Antibody Fv variants against a MoaD/ThiS family protein

The target is a MoaD/ThiS family protein: MRRSPWRIAYTTKPADTAVPARHPSMAHIFFAASIQRHIATPEREVDARTLGEALEAVFAAQPRLRGYILDDQGALRKHLAVFVDGQPVRDRQHLSDALGENSRVYVIQALTGG

The starting Fv, with each chain numbered sequentially, is: VH: QVQLQESGPGLVKPSETLSLTCTVSGFSVSSSFLHWVRQAPGKGLEWLGVIVGNFFTDYNTPFTSRLTISVDTSKNQFSLKLSSVTAADTAVYYCARQDESYLAHWGQGTLVTVSS VL: EIVLTQSPDFQSVTPKEKVTITCRASQSIGGYLHWYQQKPDQSPKLLIKHASTLMSGIPSRFSGSGSGTDFTLTINSLEAEDAATYYCQQDLGLTLTFGQGTKLEIK

The predicted pose of the binder on its target:
Amino acid sequence: MRRSPWRIAYTTKPADTAVPARHPSMAHIFFAASIQRHIATPEREVDARTLGEALEAVFAAQPRLRGYILDDQGALRKHLAVFVDGQPVRDRQHLSDALGENSRVYVIQALTGG
Amino acid sequence: QVQLQESGPGLVKPSETLSLTCTVSGFSVSSSFLHWVRQAPGKGLEWLGVIVGNFFTDYNTPFTSRLTISVDTSKNQFSLKLSSVTAADTAVYYCARQDESYLAHWGQGTLVTVSS
Amino acid sequence: EIVLTQSPDFQSVTPKEKVTITCRASQSIGGYLHWYQQKPDQSPKLLIKHASTLMSGIPSRFSGSGSGTDFTLTINSLEAEDAATYYCQQDLGLTLTFGQGTKLEIK
Repeated sequence: MRRSPWRIAYTTKPADTAVPARHPSMAHIFFAASIQRHIATPEREVDARTLGEALEAVFAAQPRLRGYILDDQGALRKHLAVFVDGQPVRDRQHLSDALGENSRVYVIQALTGG
Repeated sequence: QVQLQESGPGLVKPSETLSLTCTVSGFSVSSSFLHWVRQAPGKGLEWLGVIVGNFFTDYNTPFTSRLTISVDTSKNQFSLKLSSVTAADTAVYYCARQDESYLAHWGQGTLVTVSS
Repeated sequence: EIVLTQSPDFQSVTPKEKVTITCRASQSIGGYLHWYQQKPDQSPKLLIKHASTLMSGIPSRFSGSGSGTDFTLTINSLEAEDAATYYCQQDLGLTLTFGQGTKLEIK
């Protein structure tokens, strides 16, 4: 209940570098119910600076979700509507959209590809 | 300037369908996160549902069988229909636009009374 | 479903006093908690986003704090115009939840 195993580590920097750890940029990723019907998709807080980094953190915790989200070229599947902070994703191919502190990412299955 | 304005009948008979329209300006309904929220007299705010362009809708659990939210992109409007109303559906109804995860822009609200 | 519980439900306060309103979430919501003010016969007005970020045009006597499950709205020196009902709000995905409200009245 109060100890969720789904909490993501807040930093991934290697311990052996001399570079000080940056403040975590916690983003929250939501998957609409239509996706959850196929695979359990718990909500995740992630320390990520781009959409690509955020999705990879989610896939590390739920590897089967990758095939529902990405095609075999690593791009977002064309029937997904993905929003970053209320705006449609700009880079569906390389997932380079920036995430800031408190960013919300929505992954929604669109009926018409958007 | 972002603006939202509710319109529709102020009085609806029990068992009928409550129908409201929100007309927006300063942004497009086609890719916006748009919400309906209501407030019964003297009570708190109750979230009803959301529409995201014409891609997706989701509703608060008690309303899933009675509520439909839709968008009309040609008129830059979105709408609420609540079927089989009772006196418990008497409330001020607000439309609102979500920015990030909060509702930054609200309409003025419109009172709908359900009475025979 | 995430439940937001506010405390107190009602408070009668003297001008210039410090007022504290709390909001408790039934599970962690990180910093995704927002505060609204609603005066009689008006639509809600967003005061604070993301627990602690004051919206433009909101007086500096308002502040917010907290993360996880426990959040606080503070009014440092109450003005008569602050008599209103205050709501906290979170979203879990696209589903929004409001607290039940805290009504402040002037003595």

All structures and effects on binding described here are computed predictions, not laboratory measurements.

Trial 1 changes VL Y to D at position 32, in CDR-L1. Where this replacement is made, predicted affinity climbs steeply. The tyrosine rests against target H28, N102 and R104. In a shifted pose, the aspartate hydrogen-bonds to target H28 and forms salt bridges with R44 and R104. Matching these two arginines probably outweighs both the nearby negative charge of target E45 and the loss of the salt bridge from VL D91 to target R104. This variant becomes the incumbent, the best design so far and the base for further replacements.

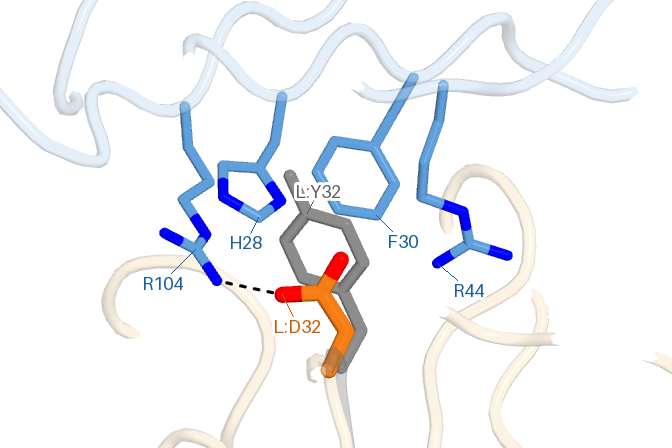
VL Y to D at position 32, with the old side chain in gray, the new one in orange, and target H28, F30, R44 and R104 in blue. Only one of the repeated predictions is pictured each time, with dashes for its possible hydrogen bonds; the text counts only contacts that most of the models share.

Trial 2 changes VH T to P at position 57, in CDR-H2. Compared with the incumbent, this binder shows a large loss of predicted affinity. The threonine only grazes target L111, and the variant cannot be placed reliably, so contacts do not explain the result. Proline may distort the loop that carries the neighboring VH F56 and D58.

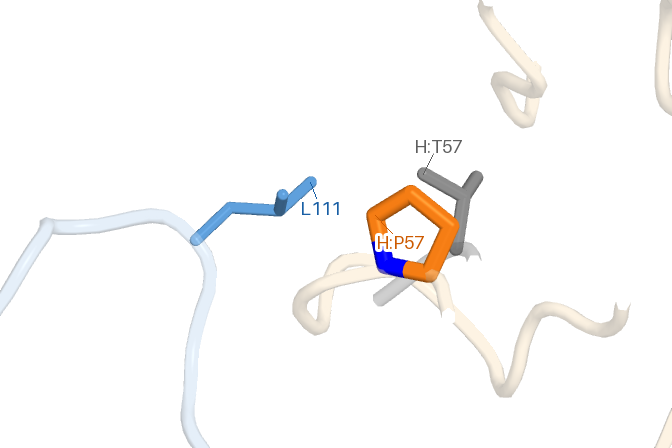
VH T to P at position 57, shown with target L111.

Trial 3 changes VL G to E at position 93, in CDR-L3. Against the incumbent, the variant loses heavily on modelled affinity. The glycine lies lightly against target F30 through A33 and Q36, and the glutamate variant has no dependable pose. A long, charged side chain may not fit where the loop runs so close to the target.

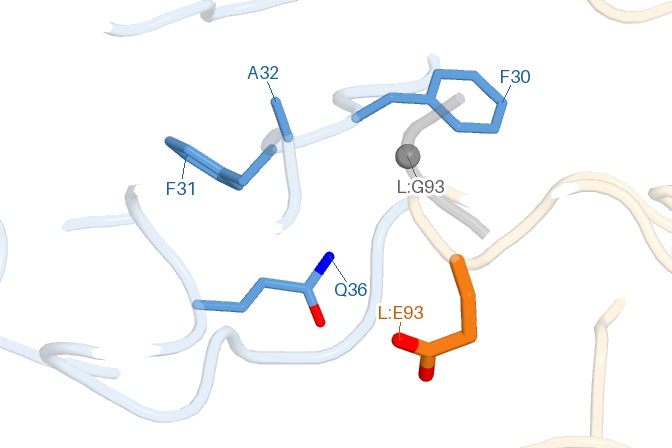
VL G to E at position 93, laid onto the earlier pose with target F30, F31, A32 and Q36.

Trial 4 changes VL G to L at position 30, in CDR-L1. Taken on its own, the replacement is predicted to disfavor binding. Glycine hardly reaches target E45, whereas leucine packs against it. A hydrophobic side chain is a poor partner for a carboxylate, and the loop may also miss the backbone freedom of glycine. The incumbent stays.

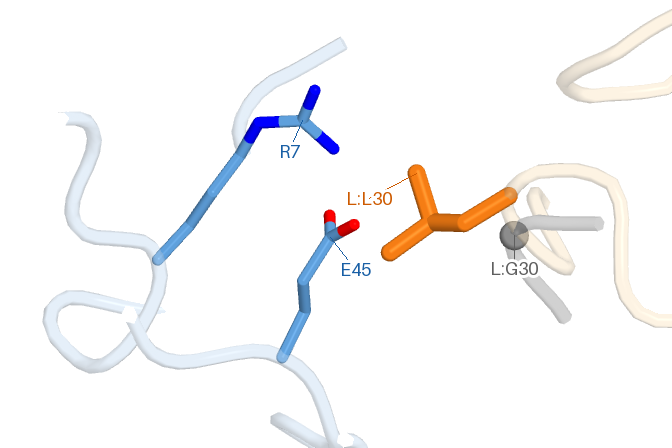
VL G to L at position 30, shown with target R7 and E45.

Trial 5 changes VH F to Y at position 56, in CDR-H2. The variant's engagement with the target is expected to intensify. Tyrosine keeps the ring's contacts with target A32 and I108, reaches L111, and hydrogen-bonds to the backbone of A33. The benefit plausibly comes from adding a polar anchor without giving up hydrophobic packing. VH Y56 joins VL D32 in the incumbent.

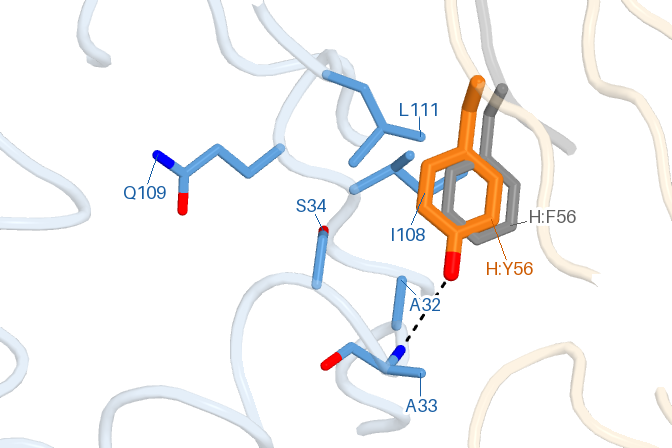
VH F to Y at position 56, shown with target A32, A33, S34, I108, Q109 and L111.

Trial 6 changes VL D to P at position 32. What this produces is much weaker predicted binding. Proline only brushes target H28 and R104, and its side chain can supply neither the aspartate's hydrogen bond nor its salt bridges. The pose shifts, breaking the links from VH Y56 to target A33 and from VH D58 to target R37. VL D91 pairs with target R104 again, apparently too little to compensate.

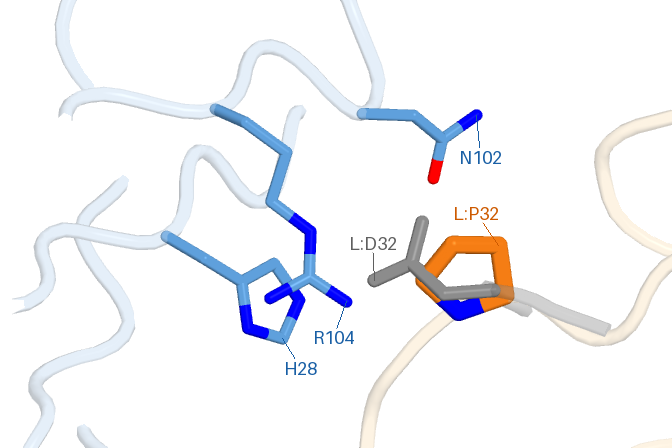
VL D to P at position 32, shown with target H28, N102 and R104.

Trial 7 changes VL D to Y at position 32, restoring the starting residue. With this replacement, computed affinity falls sharply. Tyrosine packs against target H28, N102 and R104 and hydrogen-bonds to the backbone of S103, but the aspartate's salt bridges are gone. The pose moves, and the same VH Y56 and D58 links break. Since a large ring fails much as proline does, the missing charge is the likely common cause.

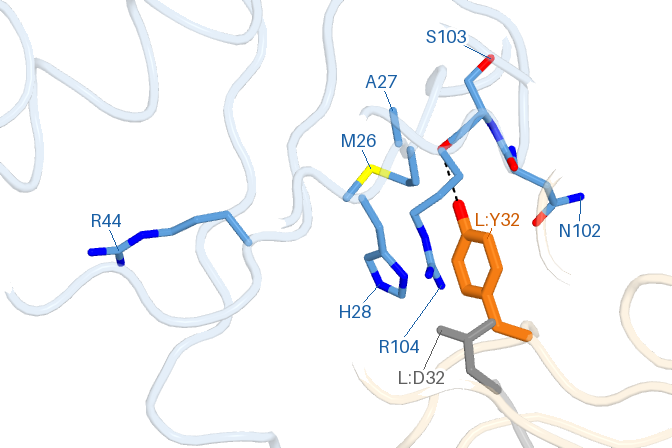
VL D to Y at position 32, shown with target H28, R44, N102, S103 and R104.

Trial 8 changes VH V to W at position 52, in CDR-H2. In comparison to the incumbent, this binder shows a loss of predicted affinity. Valine sits against target F83 and I108. Tryptophan keeps F83 but trades I108 for target Q87, P88 and a hydrogen bond to the G86 backbone. As the pose adjusts, VH F33 leaves target I108 and VH Y56 leaves target A32. The bulky ring seems to gain its contacts at its neighbors' expense.

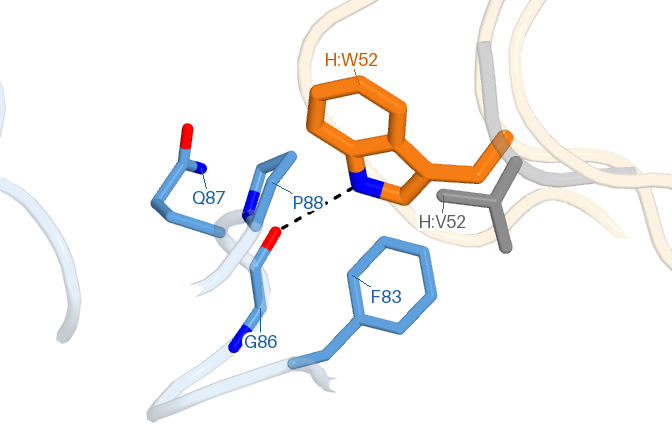
VH V to W at position 52, shown with target F83, G86, Q87 and P88.

Trial 9 changes VL L to F at position 92, in CDR-L3. The variant loses to the incumbent on predicted affinity by a wide margin. Leucine makes only glancing contact with target Q36 and R44, while phenylalanine settles against Q36. Elsewhere, VH F33 loses target I108 and VH Y56 loses target L111. The ring may disturb that hydrophobic packing, though these modest changes do not fully explain so large a drop.

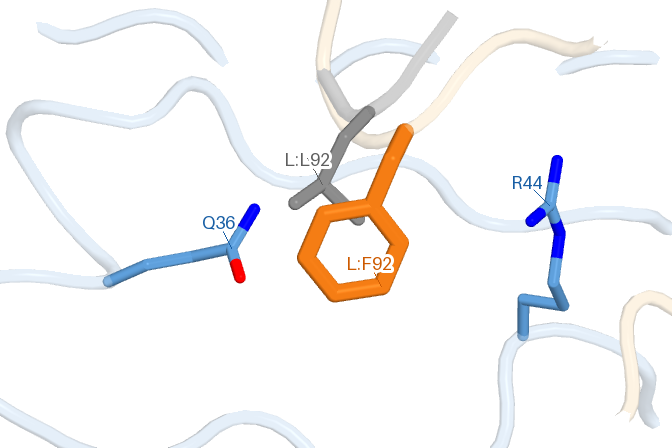
VL L to F at position 92, shown with target Q36 and R44.

Trial 10 makes three VH replacements: S to G at position 31, T to V at position 57, and D to N at position 58. Taken together, they are predicted to disfavor binding strongly. Glycine gives up most of the serine's contact with target F83, and valine, like threonine, just skims target L111. Neutral asparagine loses the salt bridge to target R37 and finds no stable partner. That bridge is a plausible cause, but the trial does not isolate it.

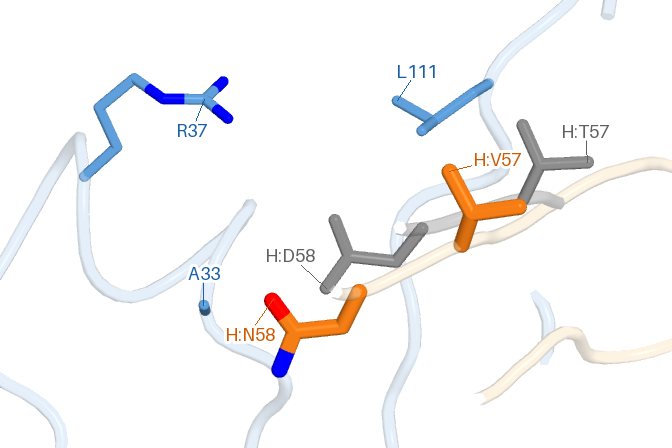
VH D to N at position 58 and T to V at position 57, shown with target A33, R37 and L111.

Trial 11 combines VH F to I at position 55, VH E to S at position 100, and VL D to V at position 91. Modelled engagement with the target fades. VH I55 keeps target A110 and gains I108, but loses A81, F83 and the backbone hydrogen bond with L111. VH S100 retains little of the glutamate's packing against target R104, which VL V91 now contacts, and both positions lose their hydrogen bonds to target Y106. The pose also shifts, and the cost cannot be assigned to any one replacement.

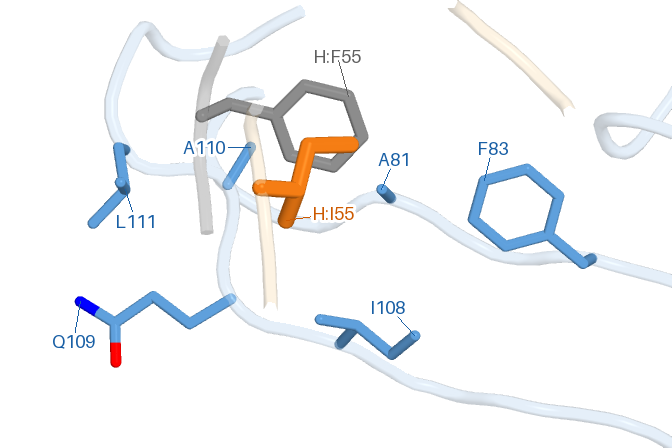
VH F to I at position 55, shown with target A81, F83, I108, A110 and L111.

Trial 12 combines VH S to R at position 31, VH E to D at position 100, and VL T to V at position 95. What they produce is tighter predicted binding. VH R31 keeps target F83 and extends to P88. VH D100 preserves the packing against target R104 and the backbone hydrogen bond to Y106, and adds a salt bridge to R104, perhaps because the shorter side chain places its charge better. VL V95 packs against target A33, which threonine scarcely meets. VH Y56 loses its hydrogen bond to target A33 and engages S34 instead. No single replacement can take the credit, and all three pass into the incumbent.

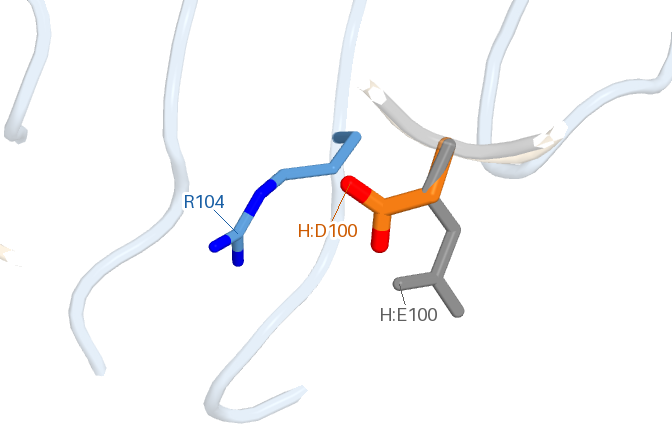
VH E to D at position 100, shown with target R104.

Trial 13 changes VH F to I at position 33, in CDR-H1. Where this replacement is made, predicted affinity drops steeply. Phenylalanine spans target F83, Y106 and I108, while the isoleucine variant yields no trustworthy pose. Hydrophobicity alone seems insufficient here, as a smaller, branched side chain probably cannot cover the same strand surface as a flat ring.

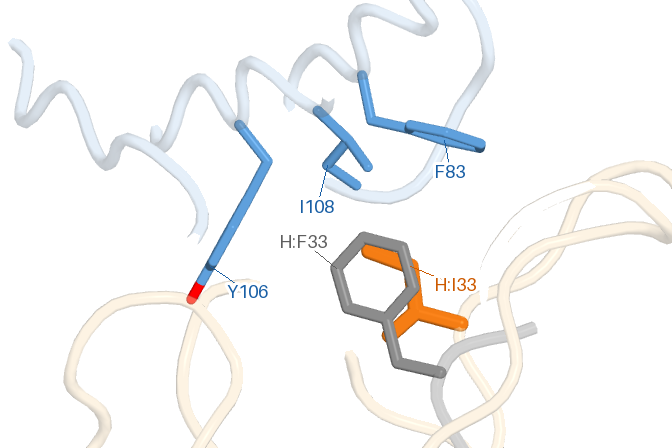
VH F to I at position 33, shown with target F83, Y106 and I108.

Trial 14 changes VL D to F at position 32. Compared with the incumbent, this binder shows a large loss of computed affinity. Like tyrosine, phenylalanine lies against target H28, N102 and R104, giving up the hydrogen bond to H28 and both salt bridges. The pose shifts, separating VH D58 from target R37 and bringing VH D100 near the like charge of target D85. This again suggests that packing cannot stand in for an acid here.

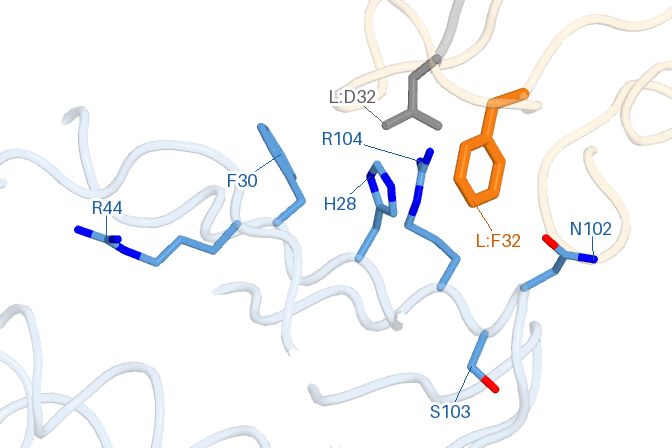
VL D to F at position 32, shown with target H28, R44, N102 and R104.

Trial 15 combines VH F to Y at position 55, VL G to P at position 31, and VL D to S at position 91. Against the incumbent, the variant loses heavily on predicted affinity. VH Y55 holds target A81, A110 and the backbone bond with L111, but lets go of F83. VL P31 loses the glycine's faint contact with target E45, and VL S91 lacks the aspartate's packing against target F30 and hydrogen bond to Y106. The pose shifts, and VH D58 parts from target R37. The three effects cannot be separated, and the incumbent stays.

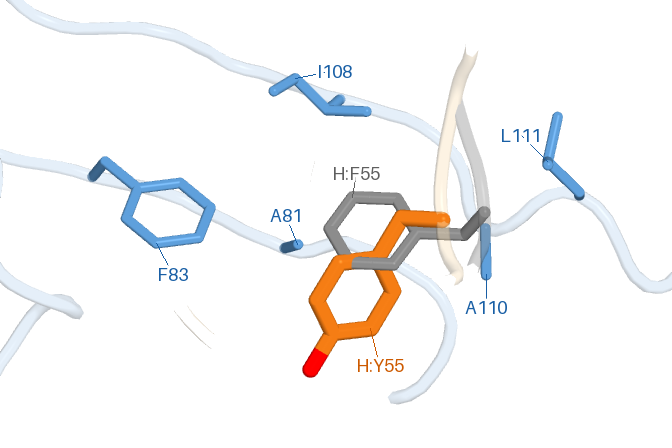
VH F to Y at position 55, shown with target A81, F83, I108, A110 and L111.

The best design overall is that of trial 12, which differs from the start by VH R31, Y56 and D100 and VL D32 and V95. Its interface is modelled with confidence, and its predicted binding is far stronger than that of the starting Fv.

Its sequence is: VH: QVQLQESGPGLVKPSETLSLTCTVSGFSVSRSFLHWVRQAPGKGLEWLGVIVGNFYTDYNTPFTSRLTISVDTSKNQFSLKLSSVTAADTAVYYCARQDDSYLAHWGQGTLVTVSS VL: EIVLTQSPDFQSVTPKEKVTITCRASQSIGGDLHWYQQKPDQSPKLLIKHASTLMSGIPSRFSGSGSGTDFTLTINSLEAEDAATYYCQQDLGLVLTFGQGTKLEIK

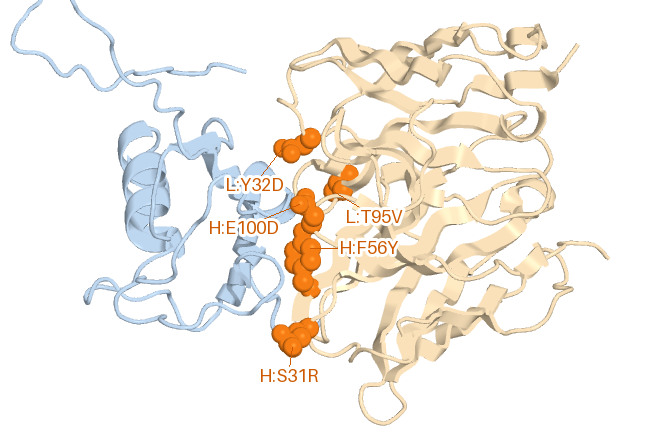
The whole final complex, with the target in pale blue, the binder in pale orange, and side chains that differ from the start as orange spheres.

Against this target, the predictions favor acidic side chains facing its arginines. The clearest case is VL D32, which pairs with target R44 and R104 and ranks far above tyrosine, phenylalanine or proline. VH D58 opposite target R37 and VH D100 opposite target R104 fit the same pattern, although they are varied only in combinations.

On the hydrophobic surface around target F83, Y106 and I108, the predictions favor an aromatic ring at VH 33, a compact valine at VH 52, and a tyrosine at VH 56 that both packs and hydrogen-bonds. With less direct support, they also favor VH F55 and R31 against target F83, VL D91 bonding to target Y106, and VL V95 against target A33.

They disfavor added bulk at VH 52 and VL 92, leucine or glutamate in place of VL G30 or G93 respectively, and proline at VH 57. A new contact tends not to pay when it costs the existing salt bridges or hydrophobic packing.